Target, ribosomal silencing factor RsfS from an unclassified Geomicrobium: MNDQPLVKLAVQAADSKNAQNIKVLHMNGISVVADYFMITHGSSVKQVHAIASEVKEQAEKNGYETKRMEGYREGRWVLIDLGDVVAHVFHEDDRLYYNLEKLWGEADQIEVGRMLA

Starting minibinder: GEEEEEEIVEEIAEEILEEVKDEEDIEEIREEVMKIARQYIRKFIRIARRRGFSEETVYDLAYRLAKHEVYVYIREVLKERRRERGGGEDDR

Folding the sequences together gives this model.
Amino acid sequence: MNDQPLVKLAVQAADSKNAQNIKVLHMNGISVVADYFMITHGSSVKQVHAIASEVKEQAEKNGYETKRMEGYREGRWVLIDLGDVVAHVFHEDDRLYYNLEKLWGEADQIEVGRMLA
Amino acid sequence: GEEEEEEIVEEIAEEILEEVKDEEDIEEIREEVMKIARQYIRKFIRIARRRGFSEETVYDLAYRLAKHEVYVYIREVLKERRRERGGGEDDR
Repeated sequence: MNDQPLVKLAVQAADSKNAQNIKVLHMNGISVVADYFMITHGSSVKQVHAIASEVKEQAEKNGYETKRMEGYREGRWVLIDLGDVVAHVFHEDDRLYYNLEKLWGEADQIEVGRMLA
Repeated sequence: GEEEEEEIVEEIAEEILEEVKDEEDIEEIREEVMKIARQYIRKFIRIARRRGFSEETVYDLAYRLAKHEVYVYIREVLKERRRERGGGEDDR
């Protein structure tokens, strides 16, 4: 838990807005843009907006720059680049369609339960 | 196919170049954006096909993921160009 402060922060921010099925992938050796991807969803565009806004806001409050945020207006697939962590916040239908977990099936998944305790 | 790939490359380039339109050498940056976008598009198409995604989903994924990678790459290119040009500005 303590060795991944930005990951924990993103996970806790998403959870505070009732994000569902929060997954964290370790992208070492797979992606050059980040060390971790967080993947989660909301059940509505409104919830996706709330999740994405909270992740961004809490990261910024803790000194992490939001390098890019894409797709927020549509609320279907919001990509939030926080540097070492990229958060992917989907509408639940779009999560199934894009299936990033399948795309990156070789990535190790990080246990998130401890981050939510 | 190749025609759909090139359409995606052009769309990525248009979006990235609009974001950086106030920089010098926009035409040189356009060429770099097109080149790297083509490389990332092909990479993500290959990965998604290997994982068994449908062709429609392959292109949707490639567009979105490549656009982000291109953005990250071009941001670093632009930072390096600013350092080379503006290295003395802080000393004024």

All structures and changes in binding described here are computed predictions, not measurements.

## Mutant 1

The predicted affinity conferred by p.Phe53Tyr, p.Asp60Met, p.Arg64Leu and p.Glu69Lys falls far below that of the starting design. Binder position 53 lies in the loop before helix 3, and the others are on that helix. The mutations remove the side chains that hydrogen-bond to target Tyr97 and pair with target Glu70, and reverse a charge beside target Val33. The mutant cannot be placed reliably on RsfS, so the cause remains open.

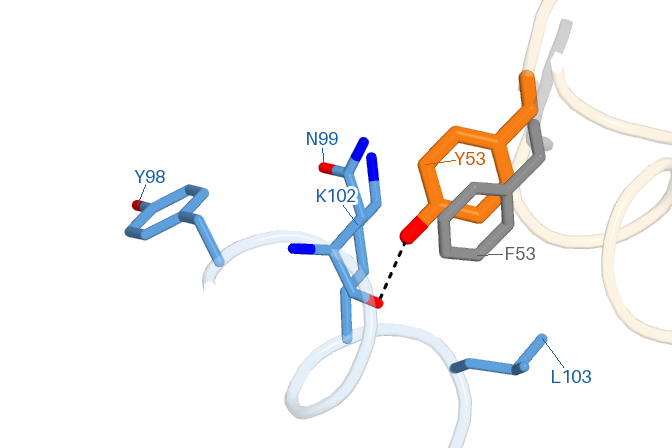
Binder p.Phe53Tyr, with the old side chain in gray, the new one in orange, and target Tyr98, Asn99, Lys102 and Leu103 in blue. Dashes in these pictures mark polar contacts in a single prediction; some don't hold up in repeat predictions, and the text doesn't count them.

## Mutant 2

For the mutant with p.Ile16Val, p.Phe44Ala, p.Arg51Tyr and p.His68Asn, we'd expect weaker binding than the starting design's. Originally, binder Phe44 and Arg51 on helix 2 meet target Trp104 and Glu106, while His68 on helix 3 bonds to target Asp81. The binder now docks differently, with Tyr51 at target Asp94 and Asn68 at target Asn28, suggesting that too little remains to hold the original orientation.

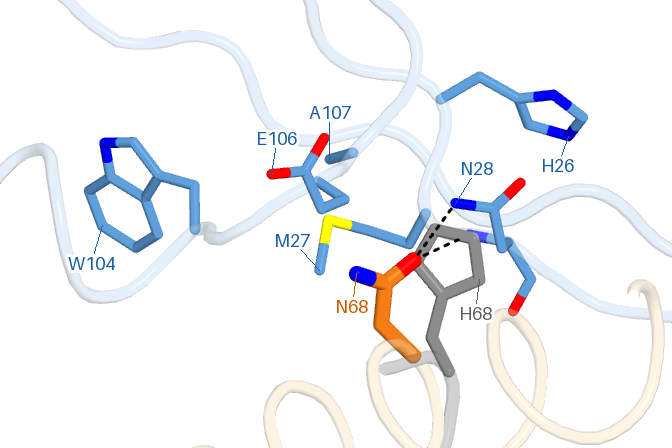
Binder p.His68Asn near target Met27, Asn28 and Ala107, with the old binder overlaid on the new pose.

## Mutant 3

For the binder carrying p.Glu56Gln, p.Glu69Asp, p.Tyr71Gln and p.Val72Leu, all on helix 3, modelled association is less favorable than at the start. Binder Gln71 hydrogen-bonds to target Arg68 instead of the target Lys67 backbone, and has no ring to lay against the arginine. Binder Leu72 still meets target Val33, but the shorter Asp69 only grazes it. Looser packing may explain the loss.

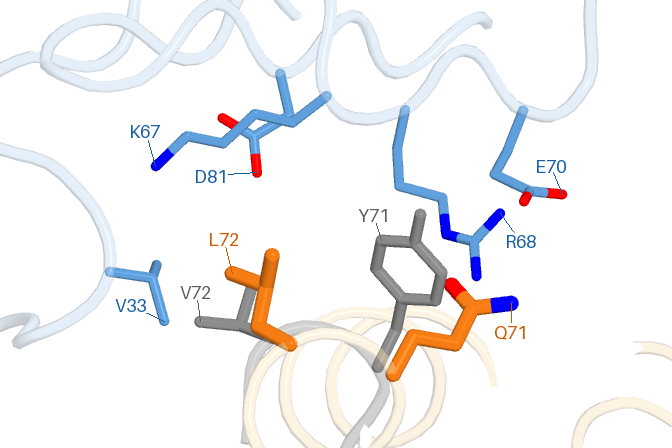
Binder p.Tyr71Gln and p.Val72Leu with target Val33, Lys67 and Arg68.

## Mutant 4

The predicted outcome of p.Phe44Leu, p.Arg64Gln, p.His68Tyr and p.Arg75Met is a large loss of target engagement relative to the starting design. Binder Leu44 still touches target Trp104, and Tyr68 keeps the bond to target Asp81, though it contacts target Arg68 in place of Val86. On helix 3, binder positions 64 and 67 both lose their salt bridges to target Glu70, and Leu61 leaves target Trp77. These losses may add up.

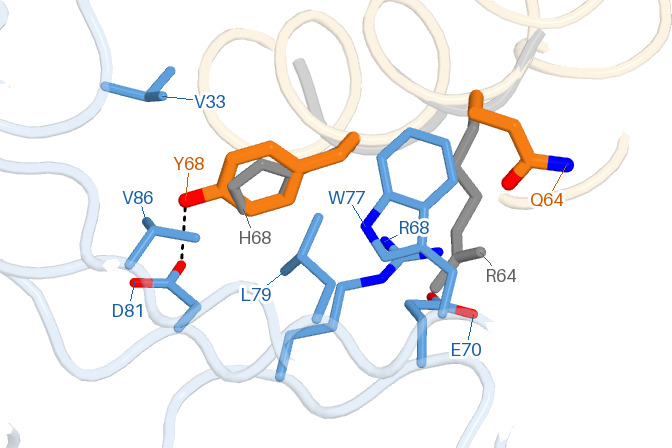
Binder p.His68Tyr and p.Arg64Gln with target Glu70, Trp77, Leu79 and Asp81.

## Mutant 5

The computed affinity with p.Phe53Val, p.Glu56Asp, p.Arg64Ile and p.Glu69Thr trails the starting design's by a wide margin. The binder's loop ring had rested against target Asn99, Lys102 and Leu103, whereas the small Val53 merely brushes target Tyr98. Binder Ile64 stays against target Trp77 but cannot pair with target Glu70, and binder Asp60 loses target Tyr97. The missing ring is a plausible contributor.

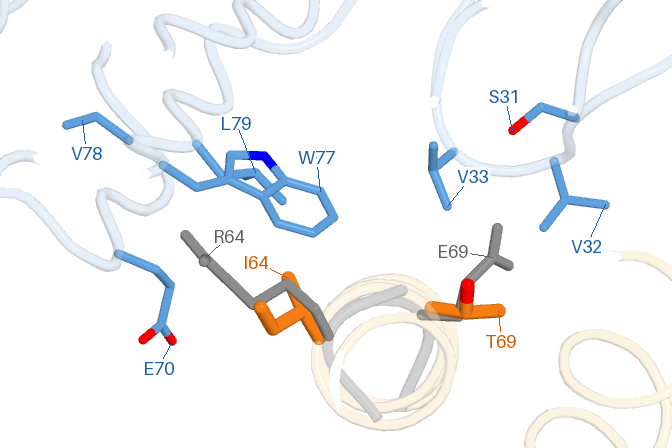
Binder p.Arg64Ile and p.Glu69Thr with target Val33, Glu70 and Trp77.

## Mutant 6

With p.Arg51Lys and p.Tyr71Trp, we'd expect stronger binding than the starting design's. On binder helix 2, Lys51 keeps the salt bridge to target Glu106 and the backbone bond to target Lys102, and adds a hydrogen bond to the target Leu103 backbone. On helix 3, Trp71 gives up a hydrogen bond but lies against target Lys67 as well as Arg68; a broad indole suits such long, cationic side chains. Either mutation could be responsible, and both carry forward in the best design so far.

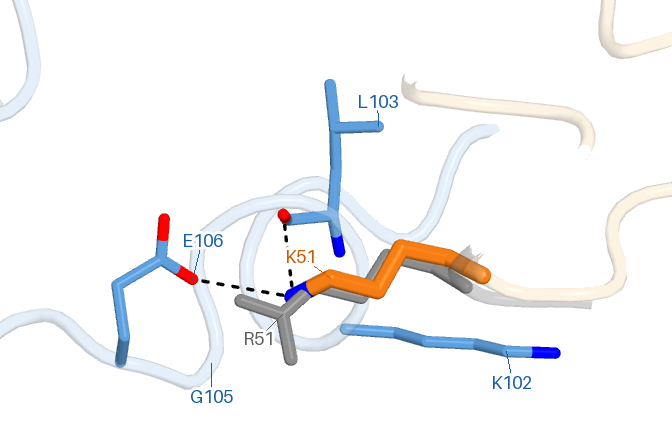
Binder p.Arg51Lys with target Lys102, Leu103 and Glu106.

## Mutant 7

For the binder carrying p.Lys51Leu and p.Arg92Ala, predicted association is strongly disfavored relative to the best design so far. No dependable binding mode emerges. Binder Arg92 ends the chain without lasting target contact, so the likelier cause is that Leu51 cannot pair with target Glu106.

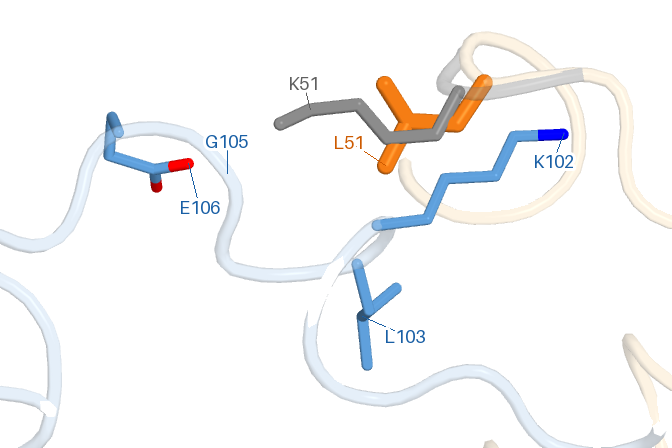
Binder p.Lys51Leu, overlaid on the earlier design's pose, with target Lys102, Leu103 and Glu106.

## Mutant 8

The modelled outcome of p.Tyr40Ala, p.Phe53Tyr, p.Val58Thr and p.Tyr73Leu is better engagement than in the best design so far. Binder Tyr53 retains the loop's ring contacts and adds hydrogen bonds to the target backbone at Tyr98, Asn99 and Leu103. Binder Lys51 now touches target Leu103 without bonding to it, and binder Lys67 loses target Glu70. The other mutated positions, on helices 2 and 3, make no lasting target contact, so the new hydroxyl is a likely but unproven cause. All four mutations carry forward.

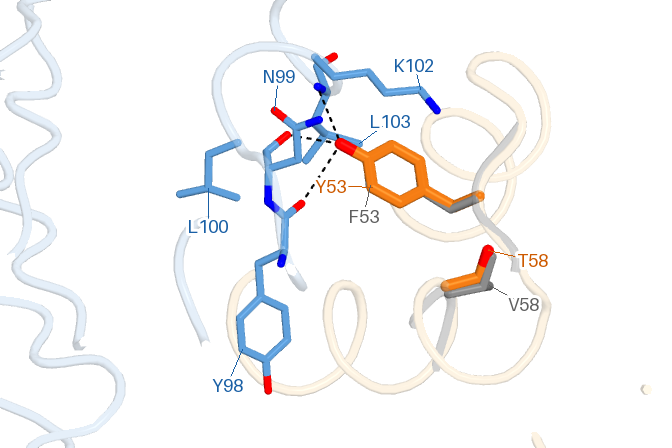
Binder p.Phe53Tyr and p.Val58Thr with target Tyr98, Asn99, Lys102 and Leu103.

## Mutant 9

The predicted affinity conferred by p.Glu4Lys and p.Val9Ile roughly equals that of the best design so far. Neither helix 1 position engages the target before or after, which probably explains why even a charge reversal is tolerated. Neither mutation is kept.

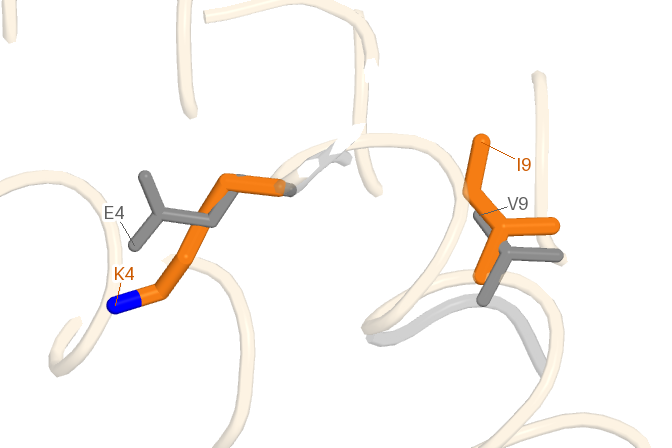
Binder p.Glu4Lys and p.Val9Ile, with no target residue near enough to show.

## Mutant 10

For the p.Ile47Leu and p.Asp91Ser mutant, we'd expect binding about level with the best design so far. On binder helix 2, Leu47 keeps contact with target Leu103 but loses target Trp104, so that contact appears dispensable here. Position 91 is in the binder's unengaged tail. The mutations are not retained.

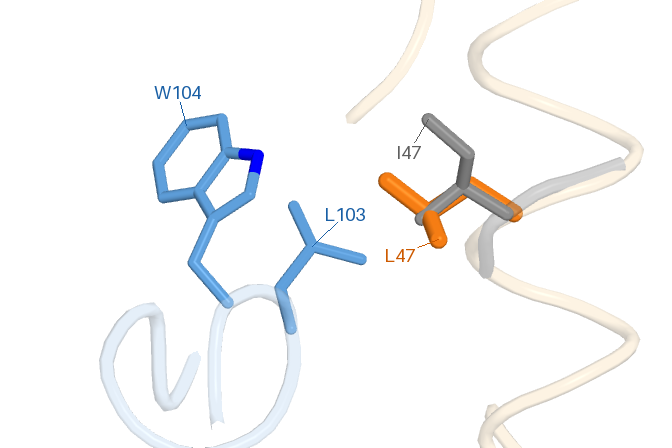
Binder p.Ile47Leu with target Leu103 and Trp104.

## Mutant 11

With p.Asp60Arg and p.Arg64Gly on helix 3, computed association is about on par with the best design so far, which stays unchanged. Binder Arg60 still lies against target Tyr97 and Tyr98, without the hydrogen bond. Gly64 loses the salt bridge to target Glu70 and nearly all contact with target Trp77. Binder Lys67 picks up that salt bridge, which may compensate.

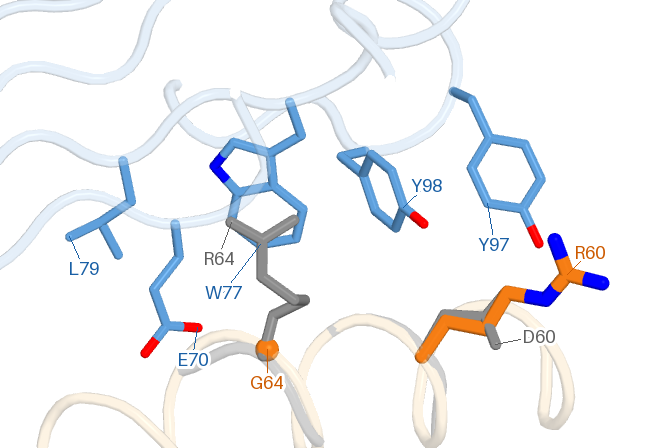
Binder p.Asp60Arg and p.Arg64Gly with target Glu70, Trp77, Tyr97 and Tyr98.

## Mutant 12

The expected outcome of p.Val9Ile and p.Glu89Ser is essentially no change in engagement. These binder positions, on helix 1 and in the tail, form no stable target contact with either side chain. The best design so far stands.

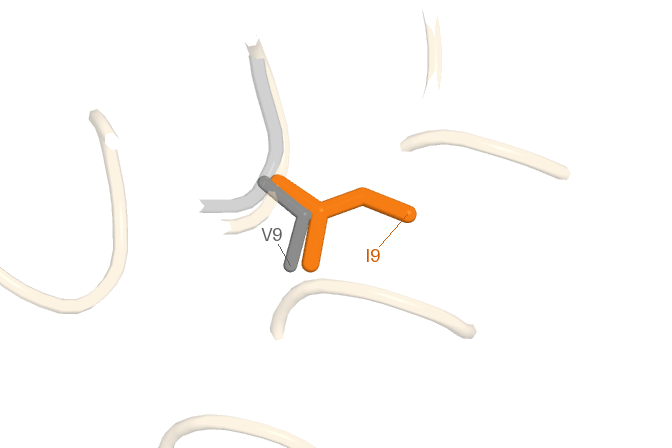
Binder p.Val9Ile, with no target residue within drawing range.

## Mutant 13

The modelled affinity with p.Thr57Pro and p.Asp90Ala about matches that of the best design so far. Binder Pro57 loses threonine's hydrogen bond to target Tyr97 but still rests against it. Proline is often tolerated near the start of a helix, as here on helix 3. Tail position 90 stays unengaged, and neither mutation is kept.

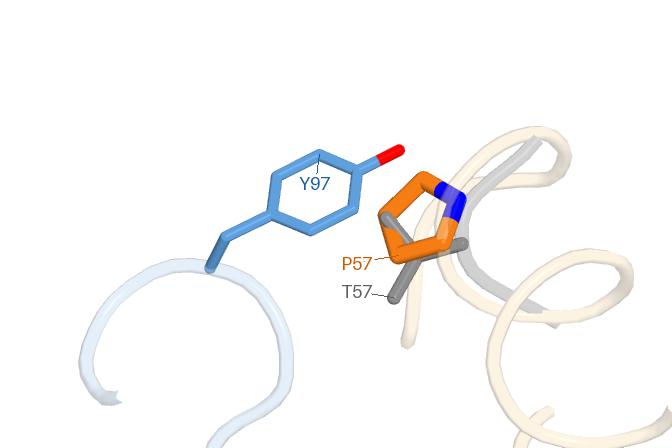
Binder p.Thr57Pro with target Tyr97.

## Mutant 14

With p.Ile47Val, p.Tyr53Ser, p.Glu56Val and p.Glu69Arg, we'd expect much weaker binding than for the best design so far. In the binder loop, Ser53 loses all of tyrosine's packing and backbone bonds, suggesting that a hydroxyl is of little use without the ring's reach. Binder Val47 also loses target Trp104, and Arg69 loses target Val32, so the blame may be shared.

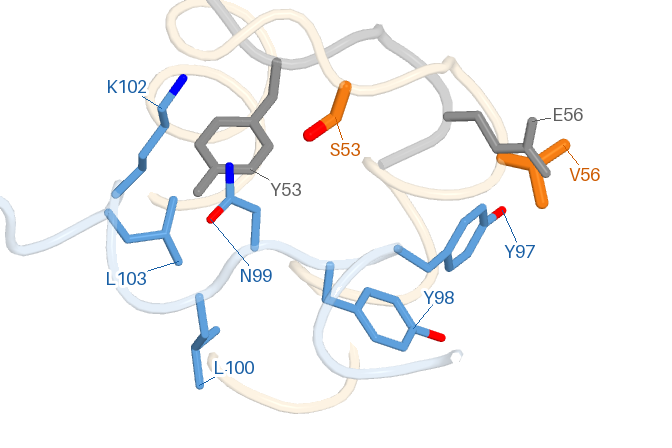
Binder p.Tyr53Ser and p.Glu56Val with target Tyr97, Tyr98, Asn99 and Leu103.

## Mutant 15

For the binder carrying p.Glu19His, p.Phe44Leu, p.Leu65Glu and p.Glu69Gln, predicted association is far less favorable than for the best design so far. His19 on helix 1 loses the salt bridge to target Arg68, although binder Glu15 takes it over. On helix 3, Leu65 had touched target Trp77, while Glu65 sits against target Leu100. Placing a carboxylate in these hydrophobic surroundings is probably costly.

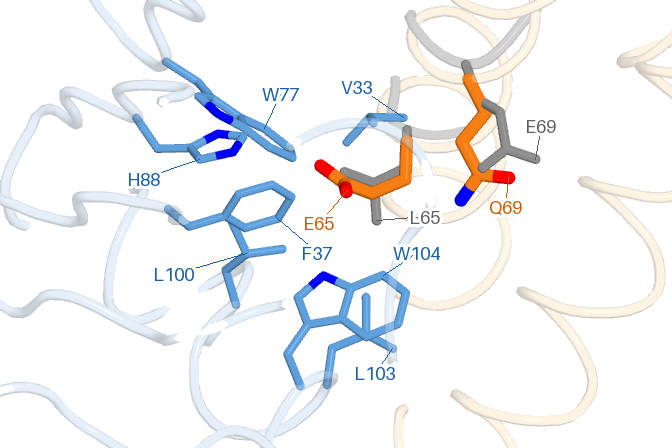
Binder p.Leu65Glu and p.Glu69Gln with target Val33, Trp77 and Leu100.

## Mutant 16

The computed outcome of p.Ile29Val and p.Ile47Leu, both on helix 2, is little change from the best design so far. Binder position 29 stays off the interface, and Leu47 again holds target Leu103 while releasing Trp104. Neither mutation carries forward.

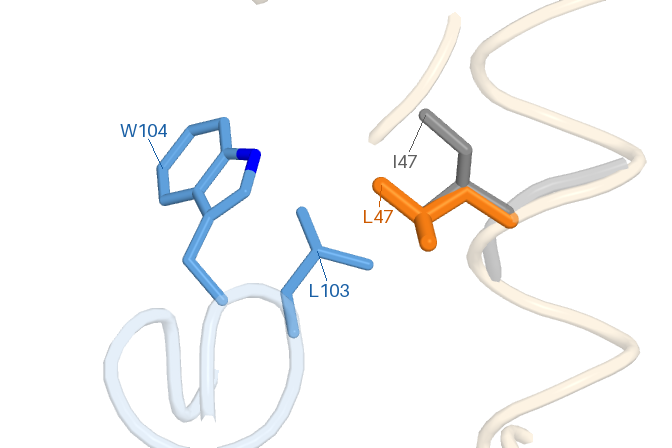
Binder p.Ile47Leu beside target Leu103 and Trp104.

## Mutant 17

The predicted affinity conferred by p.Glu19Tyr, p.Glu56Ala, p.Leu61Glu and p.His68Tyr lags far behind that of the best design so far. The complex is too uncertain to show new contacts. Binder Leu61 on helix 3 had nestled among target Trp77, Tyr98 and Leu103, likely a poor site for a charge. Removing the helix 1 partner of target Arg68 and enlarging binder His68 may also matter.

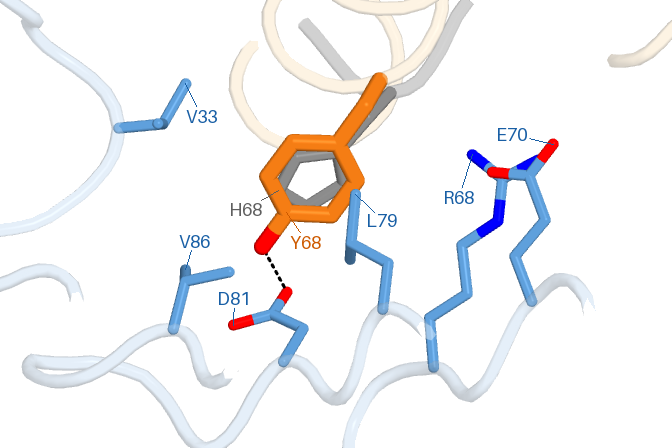
Binder p.His68Tyr with target Val33, Leu79 and Asp81.

## Mutant 18

For the mutant with p.Glu19Arg, p.Glu56Leu, p.His68Asn and p.Glu69Asp, we'd expect far weaker binding than for the best design so far. It has no convincing docked arrangement. In the earlier pose, binder Arg19 would face the like charge of target Arg68, and Asn68 would lack the ring that covers target Val33 and Leu79. Either could contribute.

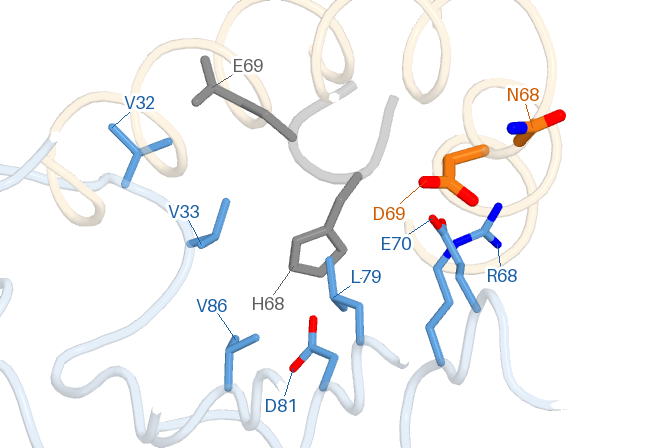
Binder p.His68Asn and p.Glu69Asp, overlaid on the earlier design's pose, with target Val32, Val33, Leu79 and Asp81.

## Mutant 19

For the binder carrying p.Tyr53His, p.Arg64Lys, p.Leu65Phe and p.Lys67Arg, modelled association is comparable to the best design so far. His53 keeps the loop's packing but loses its hydrogen bonds. On helix 3, Phe65 reaches beyond target Trp77 to target Phe37, His88, Leu100, Leu103 and Trp104, while binder Lys64 and Arg67 both pair with target Glu70. Gains and losses may cancel, and the mutations are not kept.

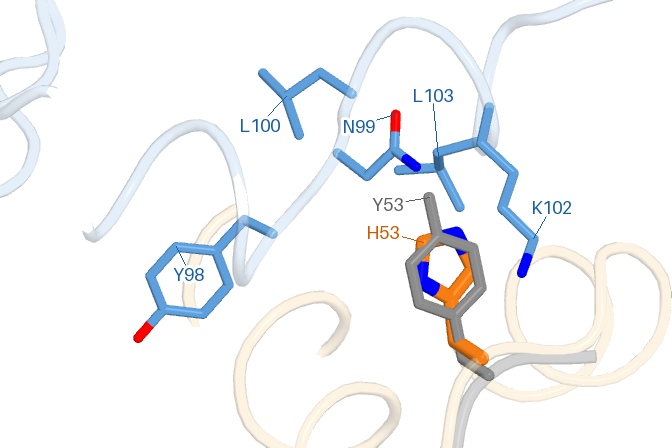
Binder p.Tyr53His with target Tyr98, Asn99, Lys102 and Leu103.

## What the predictions favor

The best design overall is mutant 8, which is predicted to bind far better than the start. It carries p.Tyr40Ala, p.Arg51Lys, p.Phe53Tyr, p.Val58Thr, p.Tyr71Trp and p.Tyr73Leu, and its interface is modelled with confidence.

Final sequence: GEEEEEEIVEEIAEEILEEVKDEEDIEEIREEVMKIARQAIRKFIRIARRKGYSEETTYDLAYRLAKHEVWVLIREVLKERRRERGGGEDDR

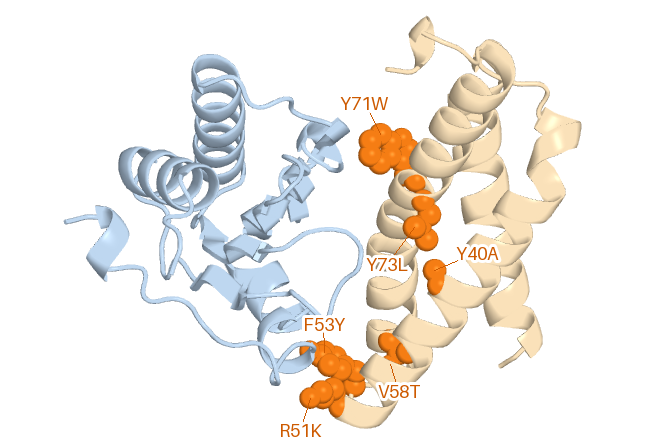
The final complex, with the target in pale blue, the binder in pale orange and side chains that differ from the start as orange spheres.

Because mutations came in groups, preferences at single positions are inferences. The predictions favor a positive charge at binder position 51, facing target Glu106, and a ring at binder position 53, where tyrosine also bonds to the target backbone. They favor hydrophobic side chains at binder positions 44, 47, 61 and 65, covering target Trp77, Tyr98, Leu103 and Trp104.

Further along, they favor binder His68 against target Val33, Leu79 and Asp81, a large aromatic at binder position 71, and an acid at binder position 19 for target Arg68. A positive charge at either binder position 64 or 67 seems sufficient for target Glu70, and hydrogen bonds to target Tyr97 appear individually dispensable.

On the binder, the predictions argue against small residues at 53, uncharged residues at 51, acids at 61 or 65, and asparagine or tyrosine at 68.